The target is the bacterial large ribosomal subunit protein bL25.

Target sequence: MVDVITIPATLRTEFGKGYARRVRANDKIPAVIYGHGAEPLHVILPGHEMMLASRNSNAVLDINVDGEGHLAMIKEVQRHAVRPEILHIDLLTVRRGERVEVEIPVHVEGEVAPTAIHNVEENVLVVEADALKVPEYLTVDITDLEVGEHVYAKDVTLPGNVTLVSDPELLVVNVSEPVEQDLGEESETEEEGAEGEKPAESTGEEPGDDE

Starting binder sequence: PPYMTEERYREIVAMARRFAREHGESPIALGMVHSLLVFRYDTGDLDYVIARLRRLAREGEISPELARFVIRRLRQ

The predicted pose of the binder on its target:
């Protein structure tokens, strides 16, 4: 059983720009807890603890509201458009044994074969998992994959009772041939002759006649 | 005005709750609406809330009827 982090909270009784701004000035964040037939519950959360928890979007928290515990996941984080400030948090209640659909980051490990390069086409997959057993990330090992040995969502190893929801044919890692222009100097055929050109920057160019 | 009175906020919350009950909306849909209503009240950002309500309806998280009902009340 995964240990669930307890977050102390208080019932929110005042609302509006002045109150909400004062709450955030005191390192607290307004939030709402909802789900499973209960009326929405407006609470005030400790800002520092929630800022850390928001980095793991799949975390389940035990929100203790004046002595009453609520298991919840972060459903949404409302942020200021300009300033790096969390303005409000949505918490969706979960029950033990409940399965949820979540997005899980994909981490690529290893190096493809020397003749190939890779490009990560999708950095998340949608899966269904037990709410209390959601992995923090999925690992894809690309070691020694050769040109054309792509990785699709169906090829990603899923732990335990995790079930893929994303399209099984979704391309996750593309393994292809290196682009030689990007590996060396572009030499070539620009007009100006000698082409063997130069080392640093090259986008395949068109201009030859701009001089 | 960019902000609403507390009285108007509570009125819209009550109307949304009654609408959701009468039309059989899920508790999660009502919770999302409550979250956006308090966000509107706390920040005054009507455009953000309208955009989010429309997105939730397109994604099937709330009914289009609930979204339209709430948006109409916010614009009054």
């Amino acid at each position: 059983m995964v240990d669930v982090i307890t977050i102390p909270a208080t019932l929110r009784t005042e609302f509006g720009k002045g109150y909400a701004r004062r709450v955030r000035a005191n390192d607290k964040i307004p939030a709402v807890i909802y789900g499973h037939g209960a009326e929405p519950l407006h609470v005030i959360l400790p800002g520092h603890e929630m800022m850390l928890a928001s980095r793991n979007s799949n975390a389940v928290l035990d929100i203790n509201v004046d002595g009453e515990g609520h298991l919840a996941m972060i459903k949404e984080v409302q942020r200021h458009a300009v300033r790096p400030e969390i303005l409000h948090i949505d918490l969706l209640t979960v029950r033990r044994g409940e399965r949820v659909e979540v997005e899980i980051p994909v981490h690529v490990e290893g190096e493809v074969a020397p003749t190939a390069i890779h490009n990560v086409e999708e950095n998340v997959l949608v899966v269904e998992a037990d709410a209390l057993k959601v992995p923090e990330y999925l690992t894809v090992d690309i070691t020694d994959l050769e040109v054309g040995e792509h990785v699709y969502a169906k090829d990603v190893t899923l732990p335990g009772n995790v079930t893929l929801v994303s399209d099984p044919e979704l391309l996750v890692v593309n393994v292809s041939e290196p682009v030689e222009q990007d590996l060396g100097e572009e030499s070539e055929t620009e007009e100006e002759g000698a082409e063997g050109e130069k080392p640093a920057e090259s986008t395949g160019e068109e201009p030859g006649d701009d001089e | 005005p960019p902000y609403m009175t507390e009285e108007r906020y509570r009125e819209i919350v009550a109307m949304a709750r009654r609408f959701a009950r009468e039309h059989g909306e899920s508790p999660i849909a009502l919770g999302m609406v409550h979250s956006l209503l308090v966000f509107r009240y706390d920040t005054g950002d009507l455009d953000y809330v309208i955009a989010r309500l429309r997105r939730l309806a397109r994604e099937g998280e709330i009914s289009p009827e609930l979204a339209r009902f709430v948006i109409r009340r916010l614009r009054q």

All structures and binding effects described here are computed, not measured.

## Trial 1: Y41Q

Y41Q replaces binder Tyr41, which lies in helix 2 against target Phe15 and Gly16. Predicted affinity decreases relative to the starting design, which remains the reference. The glutamine only grazes target Gly16 and Lys17, suggesting that the aromatic ring provides useful packing.

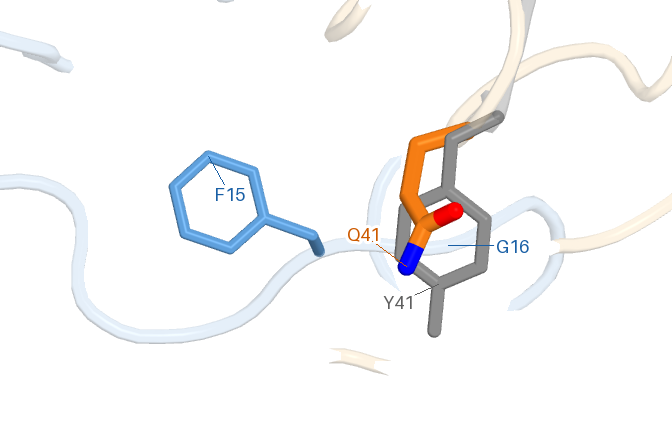
Y41Q beside target Phe15 and Gly16, with the old side chain gray, the new one orange and target residues blue. Only one of the repeated predictions is pictured each time, with dashes for its possible hydrogen bonds; only those that persist from model to model count as bonds in the text.

## Trial 2: G31V

G31V adds a side chain at binder Gly31, where helix 2 brushes target Tyr34 and Pro40. The binding outlook is likely strongly negative, and the edit is dropped. No reliable bound arrangement emerges, possibly because a branched side chain cannot fit at this close approach.

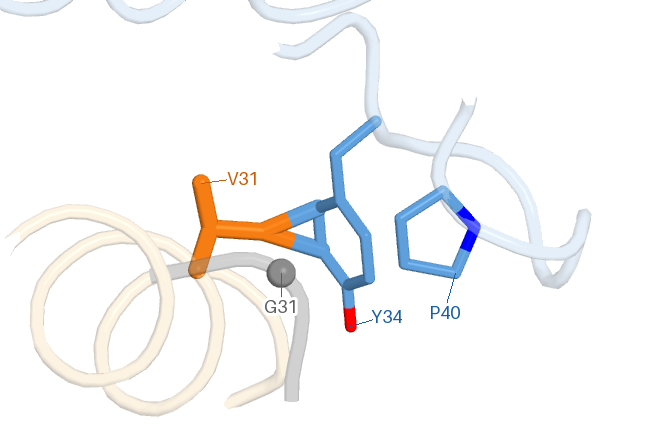
G31V with target Tyr34 and Pro40.

## Trial 3: H34I+V38P

H34I+V38P alters binder helix 2, where His34 rests on target Pro40 and Val38 on target Phe15 and His42. The pair makes predicted binding much weaker, so the reference stands. The binder's placement becomes uncertain. Proline may disrupt the helix, although this trial does not separate the edits.

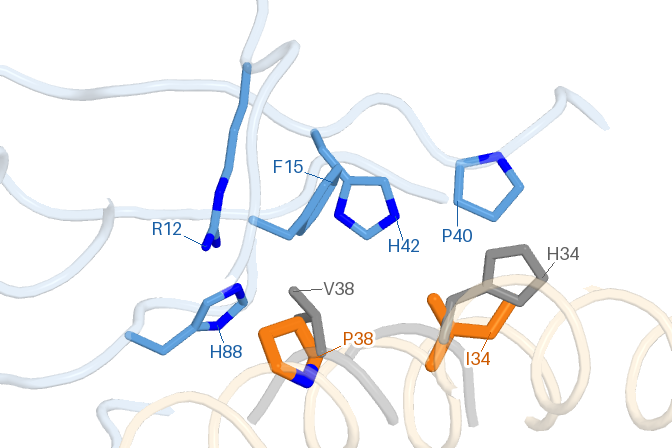
H34I+V38P with target Arg12, Phe15, Pro40, His42 and His88.

## Trial 4: D42Y+Y48Q

D42Y+Y48Q changes binder helices 2 and 3. Binder Asp42 forms a salt bridge with target Arg12, hydrogen-bonds to the Gly16 backbone and contacts Ala20; binder Tyr48 lies against target Gln78 and hydrogen-bonds to it. Modelled binding after these edits is much weaker, and neither is kept. No dependable complex is obtained. Loss of the charge pair is a plausible cause, but either edit could contribute.

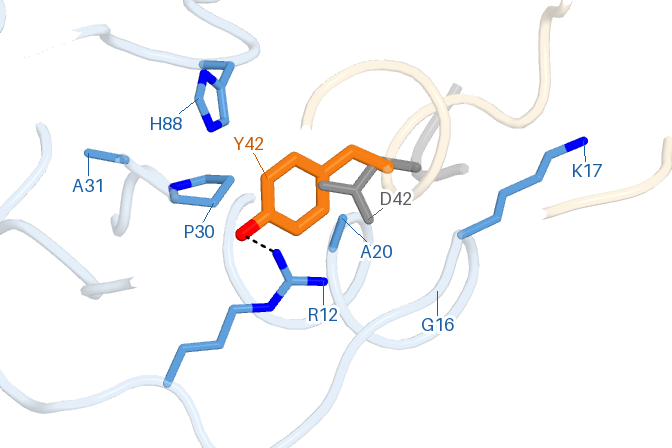
D42Y with target residues including Arg12, Gly16, Lys17 and Ala20.

## Trial 5: I28T+M32Q

I28T+M32Q makes binder helix 2 more polar where Ile28 contacts target Leu92 and Met32 contacts target Tyr34 and Lys75. Predicted affinity increases, and this design becomes the reference.

Binder Thr28 lightly touches target Tyr34 and Leu92, while binder Gln32 keeps the Tyr34 packing but not that with Lys75. Binder Tyr3 also loses its packing against target Lys17. These contacts do not explain the gain, and neither edit can be credited alone.

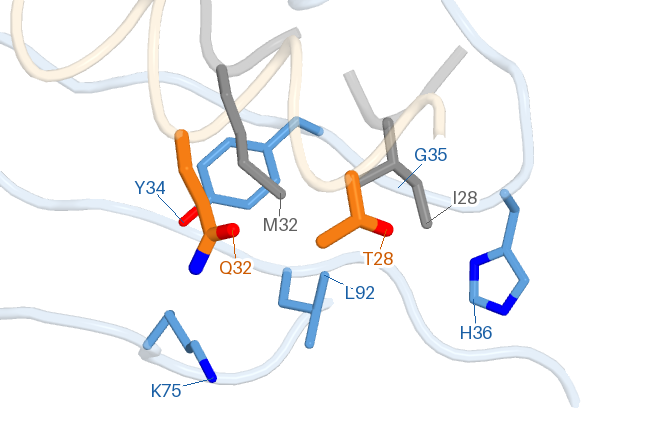
I28T+M32Q with target Tyr34, Gly35, His36, Lys75 and Leu92.

## Trial 6: S35F+T43V

S35F+T43V removes hydroxyl groups from binder helix 2, where Ser35 hydrogen-bonds to target Asp90 and Thr43 grazes target Lys17. The predicted binding outlook is strongly negative, leaving the reference unchanged. The binder cannot be placed with confidence. Phenylalanine cannot replace the serine's hydrogen bond and may crowd the interface, though T43V may share responsibility.

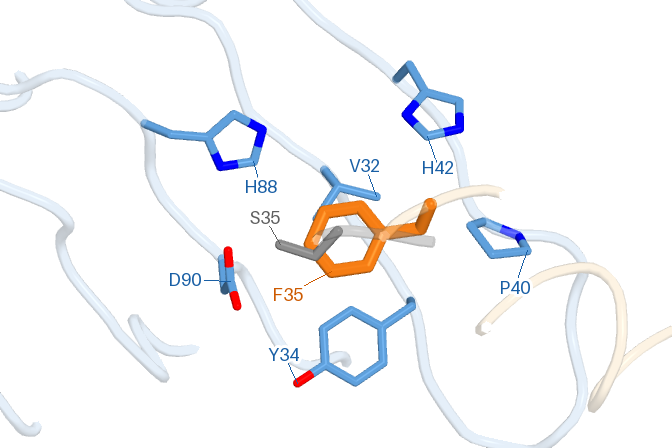
S35F with target residues including Val32, Tyr34, His88 and Asp90.

## Trial 7: Y9I+T28F

Y9I+T28F changes binder Tyr9 in helix 1, which brushes target Phe15, and binder Thr28, in light contact with target Tyr34 and Leu92. The pair makes computed binding much weaker and is discarded.

Binder Ile9 has no persistent contact, binder Phe28 packs against target Tyr34 and Leu92, and binder Tyr48 loses its hydrogen bond to target Gln78. The added packing apparently fails to offset other costs, whose source is unresolved.

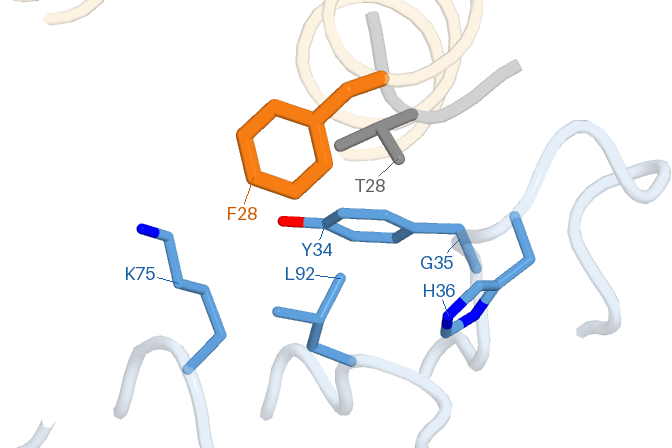
T28F with target Tyr34, Gly35, His36, Lys75 and Leu92.

## Trial 8: L30A+E61V

L30A+E61V replaces binder Leu30, which rests on target Pro40 from helix 2, and binder Glu61, a loop residue salt-bridged to target Lys75. Predicted binding after these edits is much weaker, and the reference is retained. Neither new residue keeps a stable target contact. Lost nonpolar packing, lost charge pairing or both probably account for the decline.

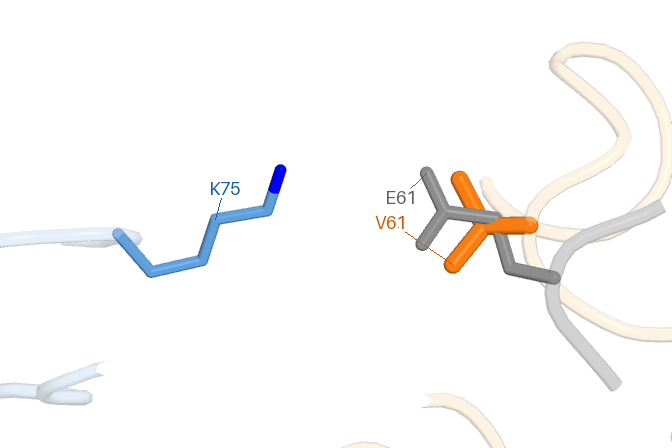
E61V with target Lys75.

## Trial 9: R17H+R75K

R17H+R75K changes binder Arg17 in helix 1, salt-bridged to target Glu39, and binder Arg75 in helix 4, which has no lasting target contact. Computed affinity increases, and both edits enter the reference.

Binder His17 only grazes target Glu39, and binder Lys75 stays off the interface. Target Gln78 gains a hydrogen bond with binder Ser35 and loses that with binder Tyr48. This rearrangement may help, but the contacts offer no clear explanation or way to divide the credit.

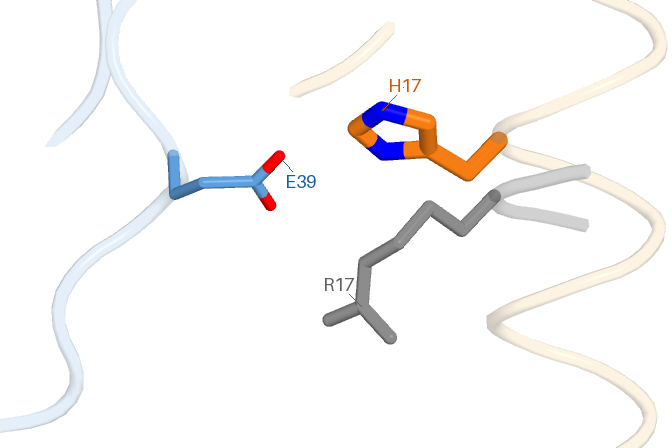
R17H with target Glu39.

## Trial 10: L36A+F39E

L36A+F39E alters binder helix 2, where Leu36 brushes target Gln78 and Phe39 lies against target Gln78 and Leu87. The binding outlook is likely negative, and the pair is dropped.

Binder Ala36 has no consistent contact, and binder Glu39 only skims target Gln78. Binder Arg52 gains packing with target Gln78 and a salt bridge with Asp90, but binder Ser35, Val38 and Tyr41 lose interactions with target Gln78, His88 and Gly16, respectively. A carboxylate probably suits the leucine surface less well than a phenyl ring does, although L36A may also matter.

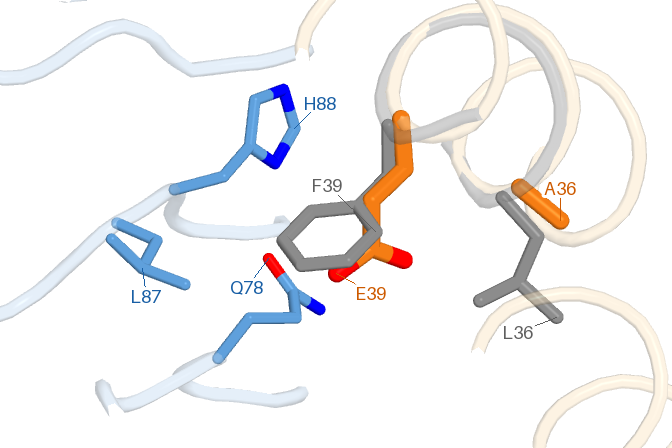
L36A+F39E with target Gln78, Leu87 and His88.

## Trial 11: R21L+S35T

R21L+S35T replaces binder Arg21 in helix 1, lightly touching target Glu39, and binder Ser35, hydrogen-bonded to target Gln78 and Asp90. The pair is predicted to make binding much weaker and is not kept. No convincing binding mode remains. Threonine retains a hydroxyl, so this result and trial 6 together suggest limited room at position 35, though both include another edit.

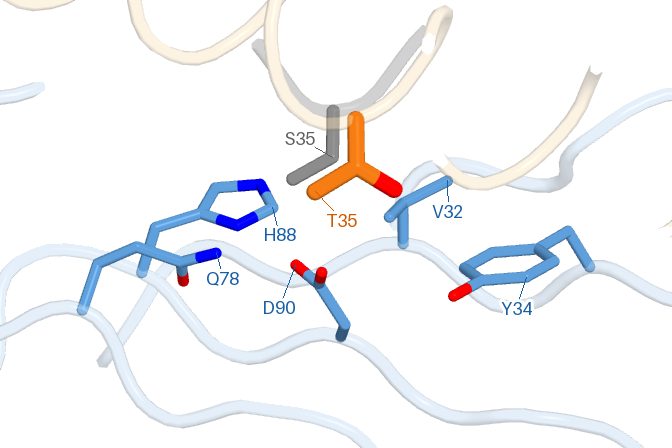
S35T with target Val32, Tyr34, Gln78, His88 and Asp90.

## Trial 12: D42Y

D42Y alone replaces binder Asp42, which pairs with target Arg12, hydrogen-bonds to the Gly16 backbone, contacts Ala20 and shares a backbone hydrogen bond with Lys17. Expected binding after the edit is much weaker, so the reference keeps aspartate. As in trial 4, the complex is poorly defined, showing that D42Y suffices without Y48Q. Tyrosine's lack of charge and greater bulk are the likely reasons.

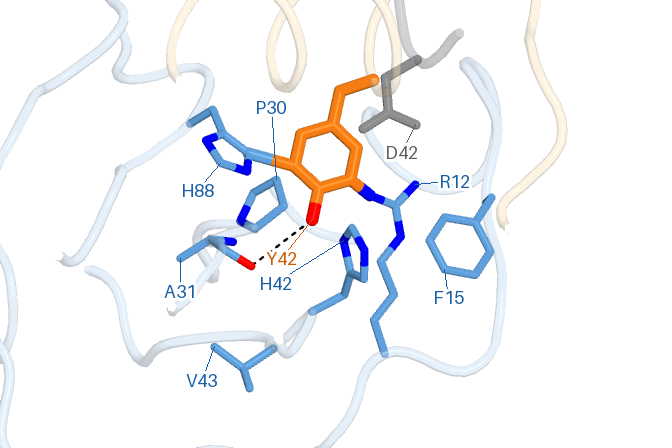
D42Y with target residues including Arg12, Phe15, His42 and His88.

## Trial 13: P27S

P27S changes binder Pro27, which sits early in helix 2 against the target loop of Gly35, His36 and Gly37. Predicted affinity increases, making this design the reference.

Binder Ser27 still packs against target Gly35 and Gly37 and now hydrogen-bonds to the backbone of His36 and Gly37. Binder Thr28 and Leu30 gain packing with target Tyr34 and Pro40, respectively. A small polar residue probably satisfies the loop's exposed backbone and lets the helix settle closer.

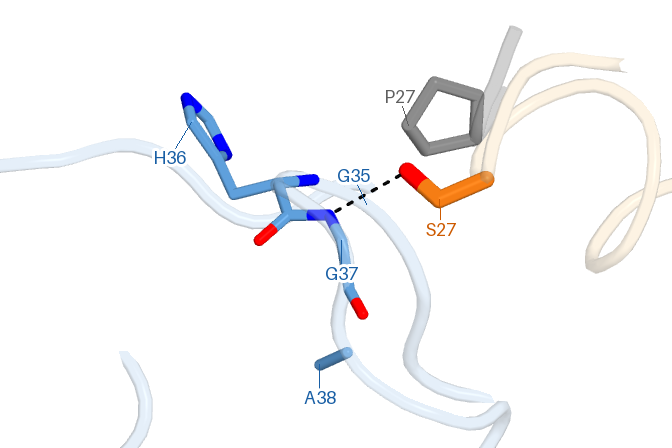
P27S with target Gly35, His36, Gly37 and Ala38.

## Trial 14: E6P+Y9F

E6P+Y9F alters binder helix 1, where Glu6 has no regular target contact and Tyr9 grazes target Phe15. The binding outlook is likely neutral, and the reference stands. Binder Pro6 remains uninvolved, binder Phe9 packs against target Phe15, and binder Val38 loses its packing with target His88. The gain and loss may cancel.

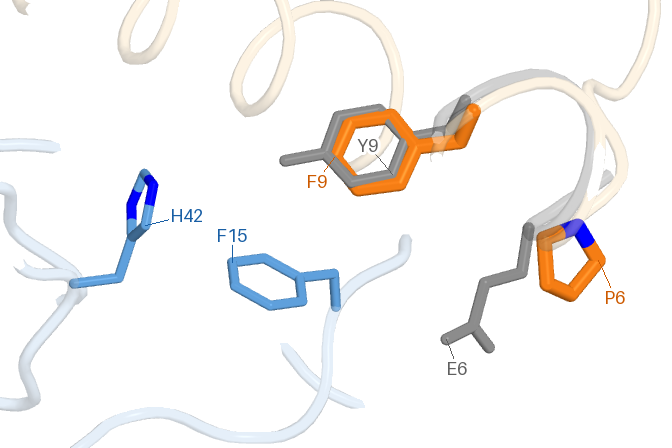
E6P+Y9F with target Phe15 and His42.

## Trial 15: L30F+H34I

L30F+H34I replaces binder Leu30 and His34, both resting on target Pro40 from helix 2. The pair makes little difference to predicted binding and is not adopted.

Both new side chains keep that packing. Binder Tyr48 and Arg52 gain hydrogen bonds to target Gln78, and binder Arg55 gains a salt bridge with target Glu76. Meanwhile, binder Arg21, Ser35 and Val38 lose interactions with target Glu39, Gln78 and His88, respectively. Target Pro40 appears to accept varied nonpolar partners, which points to V38P as the likelier cause in trial 3.

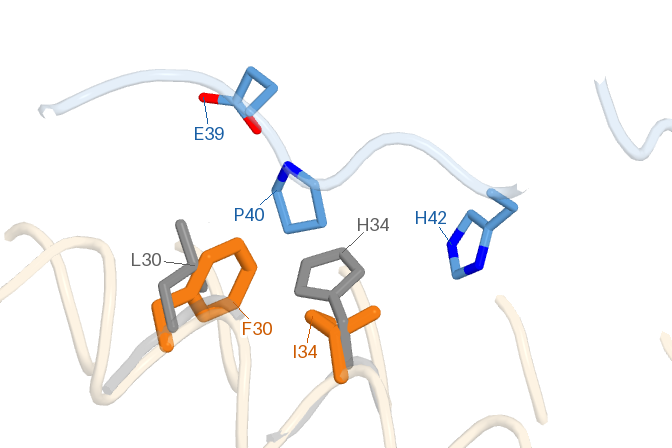
L30F+H34I with target Glu39, Pro40 and His42.

## Final design and target preferences

The best design carries R17H+P27S+I28T+M32Q+R75K. It is predicted to bind far better than the starting design, with a confidently modelled interface.

Final binder sequence: PPYMTEERYREIVAMAHRFAREHGESSTALGQVHSLLVFRYDTGDLDYVIARLRRLAREGEISPELARFVIRRLKQ

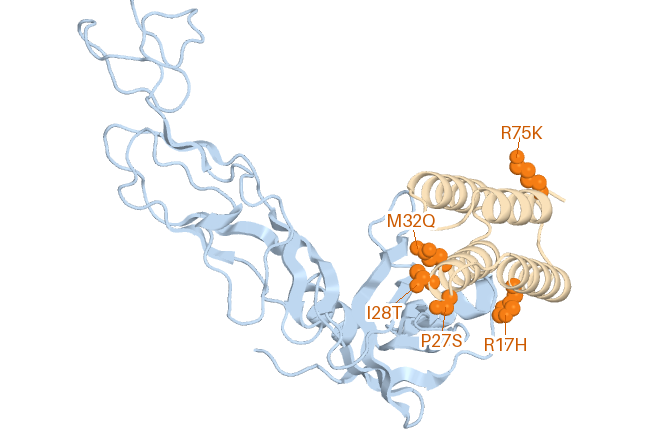
The final complex, with the target pale blue, the binder pale orange and side chains that differ from the start as orange spheres.

The predictions favor an interface carried by binder helix 2. Its polar anchors are Asp42 opposite target Arg12, Ser35 among target Gln78, His88 and Asp90, and Ser27 against the backbone of target His36 and Gly37. Packing favors binder Val38 and an aromatic residue at 41 against target Phe15, a phenyl ring at 39 beside target Leu87, and sizeable side chains at 30 and 34 over target Pro40. Binder Thr28 and Gln32 are favored as a pair near target Tyr34. Around this helix, binder His17 and Arg21 meet target Glu39, binder Arg52 pairs with target Glu76, and binder Glu61 with target Lys75.

In the binder, the predictions disfavor valine at 31, glutamine at 41 and tyrosine at 42. Less certainly, because the edits come in pairs, they argue against enlarging Ser35, a bulky ring at 28, proline at 38, negative charge at 39, and trimming Leu30 while removing the charge at 61.